Client: My target is phosphoglycerate mutase from the Parcubacteria group: MRLYIDVMRHAHATKVPGVDDLYRPLSEMGISQALAARDRYRNEFEKIRLVLHSPAPRALCTAAIIIGEVRQPFINVDRLWTFRNQRFGNQQWQAFDKYGYELPKYLEDPVAAEAMHYFGSHAAIEVLNQMDLMLGLGDYDGDIVIVAGHAVCSNFLAFHLSGKQDDNVFKIALAETRRLRLVFEDGKYVGIAKDDH

The starting nanobody, numbered sequentially, is: QVQLVETGGGLVQPGGSLRLSCTASGFTISGYDMTWYRQAPGKQRELVAVISSANGSTNYTDSVRGRFTISRDNTKNMVYLQMNSLKPEDTAVYYCNVRFGKSWGQGTQVTVSS

Structure prediction before any mutation:
């Protein structure tokens, strides 16, 4: 049975003075991006089995706008938010503040890389756990699981979902609403689907 | 037919160790990512550990990370879970499977109590 995991970057969000970064809302541009992104799924809505999202409302809202016709579970996964662990949370904040969306910089800095691999490892195991609970209910051939998260974080998550074997996930800088589509055959990771990133 | 037989469970004191074994038959594990799960009374089954078919890389849930080690022997068609520094919270029935597999063995009971 073939299974897809779409690791998605949320749409454009705006800063609001005095608002915690976790709760930054989608901008008007972000809403337009998400509406336009529906086209990537127009022939696949019936195959979307499960939506996992970070606790950030912008991640949930991005997925909901793109696939709002889907009547499948939306499940919050706290581990998709990078700042939960005190030790690595500080290192993650420092890396984000210093490097922003410059993915190669995280890989070149051993402290940043360690913190992001901590995130990716813990996020991946919880994503897999949620999928095992839901997919054990039937035939999932051709099904899609959406994982709505954040730039850079999504690349590290995808690496760990691959079983730490596919460095190609780090060669792709995800644009807003774009995804890495991971392909599994009979539970075995086989690669990244070709896609517009 | 696909069969998974888990062995090696038992009663152990906190801080003790156990090594679980999983014997697979009806298929060859060498091509599959293999997993250990556990189910405590009144709880849903949870993933514990994963080992990749390709490069043997491993991952673990937070509660066992650093204490448990998953390994595989493709020539014997077996998967193992070395459990060290056992805690009462580790008490459960333990199962192995292929990732996303639907066939389940009977599991092996691990009880950690003082």
């Amino acid at each position: 049975m073939r299974l897809y995991i779409d690791v998605m970057r949320h749409a454009h969000a705006t800063k609001v003075p005095g608002v915690d970064d976790l709760y930054r809302p989608l901008s008007e541009m972000g809403i337009s991006q998400a509406l336009a992104a529906r086209d990537r799924y127009r022939n696949e809505f019936e195959k979307i089995r499960l939506v996992l999202h970070s606790p950030a409302p912008r991640a949930l809202c991005t997925a909901a706008i793109i696939i709002g016709e889907v009547r499948q579970p939306f499940i919050n996964v706290d581990r998709l938010w990078t700042f939960r662990n005190q030790r690595f949370g500080n290192q993650q904040w420092q890396a984000f503040d210093k490097y922003g969306y410059e993915l190669p910089k995280y890989l070149e800095d051993p402290v940043a890389a360690e913190a992001m691999h901590y995130f990716g490892s813990h996020a991946a195991i919880e994503v897999l756990n949620q999928m095992d609970l839901m997919l054990g209910l039937g035939d999932y051939d051709g099904d899609i699981v959406i994982v709505a998260g954040h730039a850079v974080c999504s690349n590290f998550l995808a690496f760990h979902l691959s079983g730490k074997q596919d460095d190609n996930v780090f060669k792709i800088a995800l644009a807003e609403t774009r995804r890495l589509r991971l392909v599994f055959e009979d539970g075995k990771y086989v690669g990244i689907a070709k896609d517009d990133h | 037919q696909v069969q998974l037989v888990e062995t090696g469970g038992g009663l152990v004191q906190p801080g003790g160790s156990l090594r679980l074994s999983c014997t697979a038959s009806g298929f060859t594990i060498s091509g599959y990512d293999m997993t250990w799960y556990r189910q405590a009374p009144g709880k849903q089954r949870e993933l514990v550990a994963v080992i990749s078919s390709a490069n043997g890389s491993t991952n673990y849930t937070d509660s066992v990370r650093g204490r448990f080690t998953i390994s595989r022997d493709n020539t014997k068609n077996m998967v193992y879970l070395q459990m060290n520094s056992l805690k009462p919270e580790d008490t459960a029935v333990y199962y192995c499977n292929v990732r996303f597999g639907k066939s389940w063995g009977q599991g092996t009971q691990v009880t950690v109590s003082s």

Consultant: All structures and binding changes here are computed predictions, with nothing measured in a lab.

Client: The first candidate has S52L, S57N and F100Y. What do the old residues touch?

Consultant: In CDR2, Ser52 grazes the target's Gly163 and Gln165, while Ser57 hydrogen-bonds to the Gly163 backbone and rests against Lys164. Phe100 in CDR3 sits among the target's Leu3, Leu128, Met131, Asp132, Tyr140 and Gly187. The swaps are predicted to impair binding severely, leaving no reliable pose. A hydroxyl may be unwelcome in that largely greasy patch, but any of the three could be responsible.

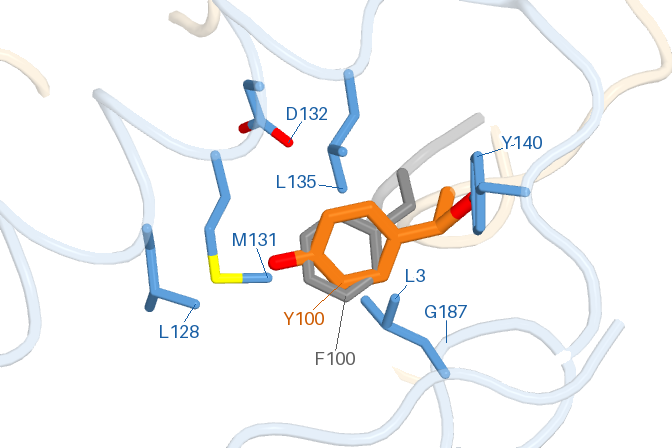
F100Y near the target's Leu3, Met131 and Tyr140, with the old side chain gray, the new one orange and target residues blue. Here and below, any dashes link polar atoms that lie close in one sampled model; the text counts only contacts that most of the models share.

Client: What about S52N, R99H and K102R?

Consultant: Besides Ser52, these replace Arg99, which leans on the target's Leu128, and Lys102, which skims its Met1 and Gly138. This candidate is predicted to bind much more weakly. Its placement is too uncertain to reveal why.

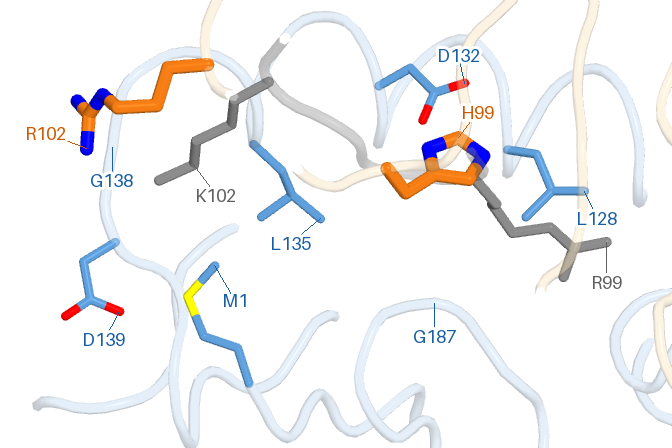
R99H and K102R overlaid on the earlier pose, near the target's Met1, Leu128 and Gly138.

Client: And G31Q, S52R and T58V?

Consultant: Gly31 in CDR1 brushes the target's Lys188, Ser52 lies by Gly163, and Thr58 hydrogen-bonds through its backbone to the target's Lys164. Binding is predicted to be far worse, with no dependable pose. Valine could still offer that backbone bond, so I suspect arginine's bulk beside the target's loop.

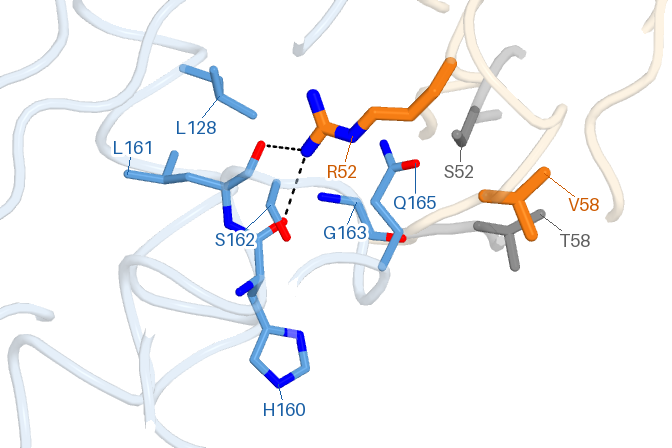
S52R and T58V with the target's Ser162, Gly163 and Gln165.

Client: Suppose S52R comes with V50K and S57R?

Consultant: Val50 lightly meets the target's Ile125, and both serines face its loop around Gly163. The trio is predicted to impair binding heavily, and no clear pose emerges. Long, positive side chains may crowd this spot and repel the target's Lys164. The starting design remains the template.

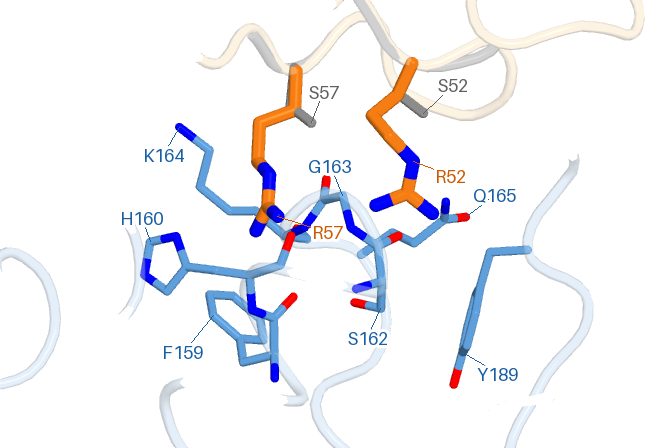
S52R and S57R overlaid on the earlier pose, by the target's Gly163, Lys164 and Gln165.

Client: How about G31L, S52V and R99L?

Consultant: Gly31 and Ser52 have only glancing contacts, and Arg99 lies against the target's Leu128. This candidate is predicted to bind far more tightly and becomes the template. Val52 settles onto the target's Gly163, and Leu99 meets its Gly187, which Phe100 lets go. Leu31 still only brushes the target's Lys188. Compact nonpolar groups plausibly suit these surfaces, since glycine leaves its backbone exposed for close packing, though no swap earns the credit alone.

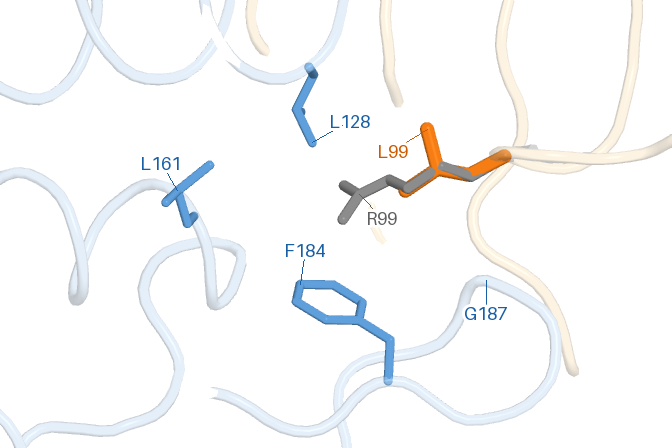
R99L with the target's Leu128, Leu161, Phe184 and Gly187.

Client: What do Y32T, V52A and A54G do to that template?

Consultant: Tyr32 grazes the target's Asp186, Val52 rests on its Gly163, and Ala54 skims its Gln165. The candidate is predicted to bind about equally well, so the template stays. Ala52 makes lighter contact, but the binder's Asp33 gains a backbone hydrogen bond to the target's Gly187, and its Ser53 and Asn55 engage Gln165. Smaller residues may let the loops approach, offsetting the lost packing.

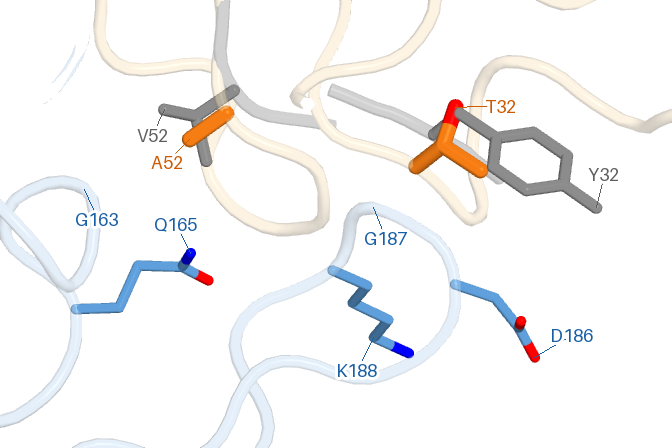
V52A and Y32T with the target's Gly163, Gln165, Asp186 and Gly187.

Client: And V52Q, A54H and N55Y?

Consultant: Alongside Val52 and Ala54, this changes Asn55, which hydrogen-bonds to the target's backbone at Gly163 and Lys164. The swaps are predicted to impair binding greatly. No trustworthy pose remains, perhaps because all three enlarge a closely fitting loop while removing the amide at 55.

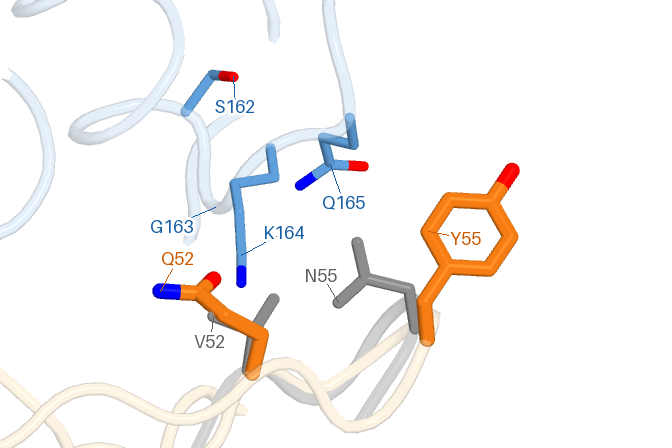
N55Y and V52Q beside the target's Gly163, Lys164 and Gln165.

Client: What happens with A54I, N59S and K102S?

Consultant: Ala54 has little contact, but Asn59 hydrogen-bonds to the target's Ser121 and touches its Ile125. In this template, Lys102 lies against the target's Met1 and Tyr140 and bonds to the backbone of Leu135 and Gly138. The candidate is predicted to bind much worse, without a settled pose. Serine may be too short to maintain either set of contacts.

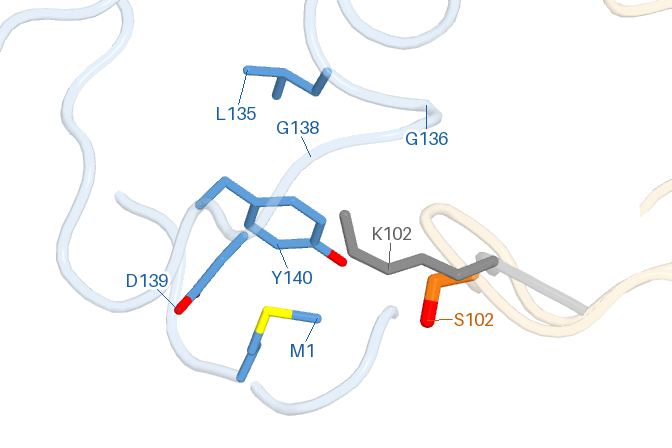
K102S with the target's Met1, Leu135, Gly138 and Tyr140.

Client: Next is Y32Q, S53T and F100K.

Consultant: Tyr32 and Ser53 just reach the target's Asp186 and Lys188, respectively, while Phe100 nestles among its Leu3, Leu128, Met131, Leu135 and Tyr140. This one is predicted to bind far more weakly. The pose is uncertain, but putting a charge into that hydrophobic pocket is a likely cost.

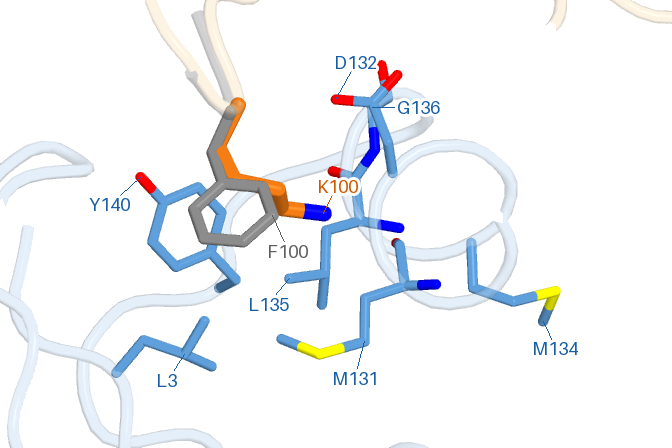
F100K overlaid on the earlier pose, among the target's Leu3, Met131, Leu135 and Tyr140.

Client: What of Y32F, D33N and S57D?

Consultant: Tyr32 is near the target's Asp186, Asp33 skims its Gly187, Lys188 and Tyr189, and Ser57 bonds to its Gly163 backbone. Together the swaps are predicted to impair binding sharply. Asn33 gains a hydrogen bond to Gly187 and Asp57 forms a salt bridge with the target's Lys164, while the binder's Asn55 loses its bond to that lysine's backbone. New polar contacts may not repay the cost of shedding water.

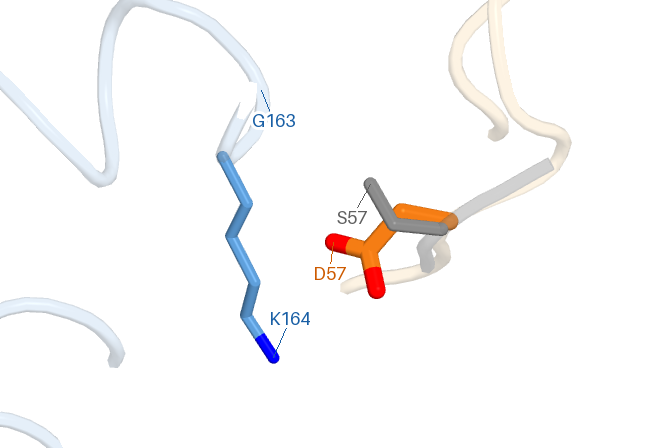
S57D beside the target's Gly163 and Lys164.

Client: And L31V, Y32L and S53T?

Consultant: All three old residues sit at the fringe, Leu31 and Ser53 by the target's Lys188 and Tyr32 by its Asp186. The candidate is predicted to bind much worse. Val31 and Leu32 keep the faint contacts and Thr53 has no consistent partner, which does little to explain so large a drop.

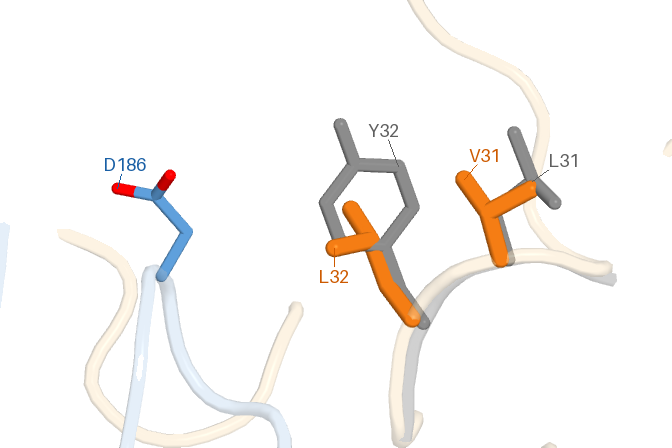
Y32L and L31V near the target's Asp186.

Client: How do L31K, Y32V and D33F fare?

Consultant: Leu31, Tyr32 and Asp33 only skim the target's stretch from Asp186 to Tyr189. These swaps are predicted to improve binding, and all three enter the template. Phe33 lies against the target's Ser162, Gly163, Phe184 and Tyr189, with a backbone hydrogen bond to Gly187. Val32 meets the target's Gly187 and Lys188, while Lys31 stays peripheral.

Elsewhere, the binder's Val50 closes on the target's Ile125, and Phe100 gains a backbone bond to its Tyr140. The binder's Asn55, Ser57 and Asp62 each give up a hydrogen bond. Replacing a carboxylate with a ring beside the target's aromatic residues probably helps outweigh those losses.

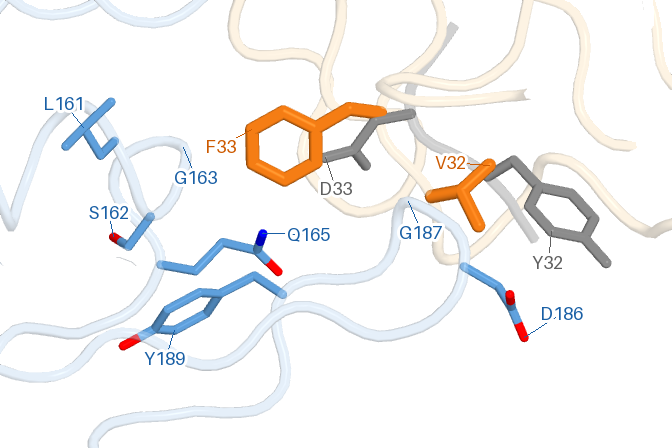
D33F and Y32V with the target's Ser162, Gly163, Gly187 and Tyr189.

Client: From there, what about F33W, V52L and F100L?

Consultant: Phe33 occupies the patch by the target's Phe184 and Tyr189, Val52 covers its Gly163 and Gln165, and Phe100 fills the pocket by its Met131. This candidate is predicted to bind far more weakly. Trp33 reaches further, to the target's Leu128 and Lys188, but the binder's Val32 and Val50 lose their packing. Leu52 loses the target's Gln165, and Leu100 loses its Leu3, Phe184 and the bond to Tyr140. Shape seems to matter as well as greasiness.

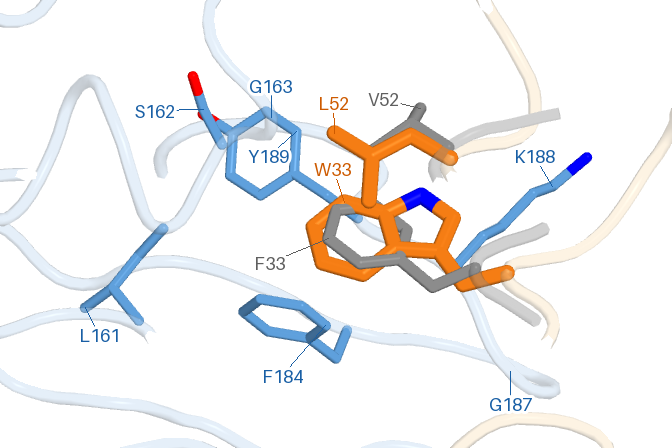
F33W and V52L with the target's Gly163, Phe184, Lys188 and Tyr189.

Client: And V32N, F33Y and F100Y?

Consultant: Val32 rests on the target's Gly187 and Lys188, and both phenylalanines contact its Phe184. The set is predicted to impair binding drastically, with no credible pose. Each swap adds a polar group at a packed site, where it may lack a partner.

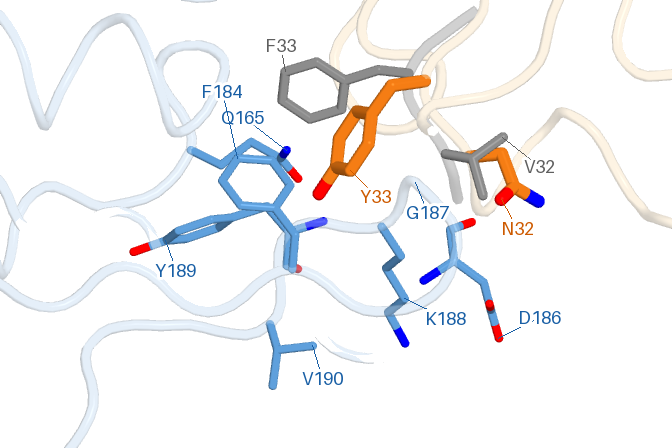
F33Y and V32N overlaid on the earlier pose, by the target's Phe184, Gly187 and Tyr189.

Client: What about K31Q, N55Y and F100Y?

Consultant: Lys31 grazes the target's Lys188, Asn55 bonds to its Gly163 backbone, and Phe100 sits in its pocket. Again the candidate is predicted to bind far worse and has no reliable placement. Both tyrosine swaps also appear in earlier candidates with large predicted losses, so either could be at fault.

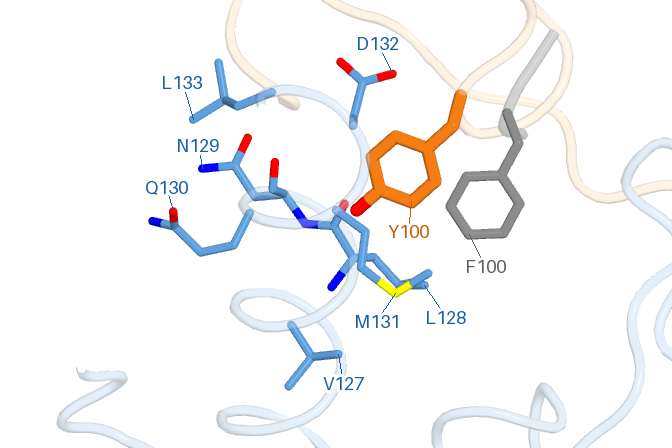
F100Y overlaid on the earlier pose, near the target's Leu128, Met131 and Asp132.

Client: And V32T, F33N and K102Y?

Consultant: Val32 and Phe33 flank the target's Gly187, and Lys102 touches its Met1. This candidate is predicted to bind much more weakly. Tyr102 keeps that contact, but Thr32 has no steady partner, and Asn33 offers only a hydrogen bond to Gly187. The binder's Asn55, Ser57 and Asp62 regain their bonds, which apparently cannot replace the lost packing.

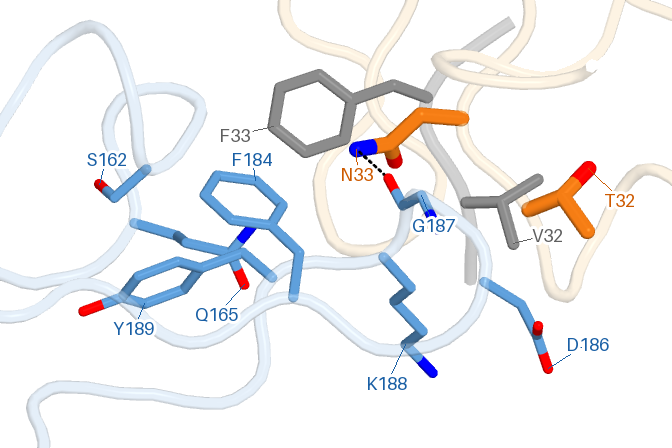
F33N and V32T with the target's Phe184, Gly187, Lys188 and Tyr189.

Client: Which design comes out best overall?

Consultant: The template carrying G31K, Y32V, D33F, S52V and R99L has a confidently modelled interface and is predicted to bind far better than the start: QVQLVETGGGLVQPGGSLRLSCTASGFTISKVFMTWYRQAPGKQRELVAVIVSANGSTNYTDSVRGRFTISRDNTKNMVYLQMNSLKPEDTAVYYCNVLFGKSWGQGTQVTVSS

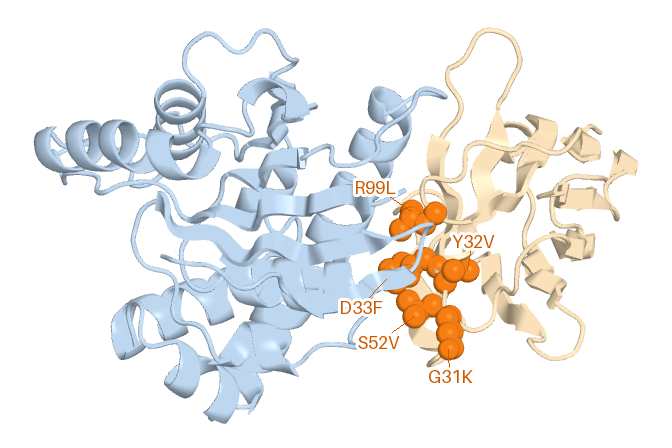
The final complex, with the target pale blue, the binder pale orange and side chains that differ from the start as orange spheres.

Client: So what does this target want from a binder?

Consultant: The predictions favor well-fitted hydrophobic side chains: Phe33 against the target's Phe184 and Tyr189, and Phe100 among its Leu3, Met131, Leu135 and Tyr140. Around them go Val32 by the target's Gly187, a small residue such as Val52 on its Gly163, and Leu99 on its Leu128.

They also favor keeping the binder's Asn55 and Asn59, which hydrogen-bond to the target's Gly163 and Ser121. The unchanged framework supplies further contacts: Tyr37 with the target's Asp132, Leu47 along its Ile125 to Asn129 helix, and Asp62 paired with its Arg79.

They disfavor bulky residues at 52, replacing either phenylalanine, and trading packing for extra polar bonds. Because the swaps come in groups, each preference for a single position remains an inference.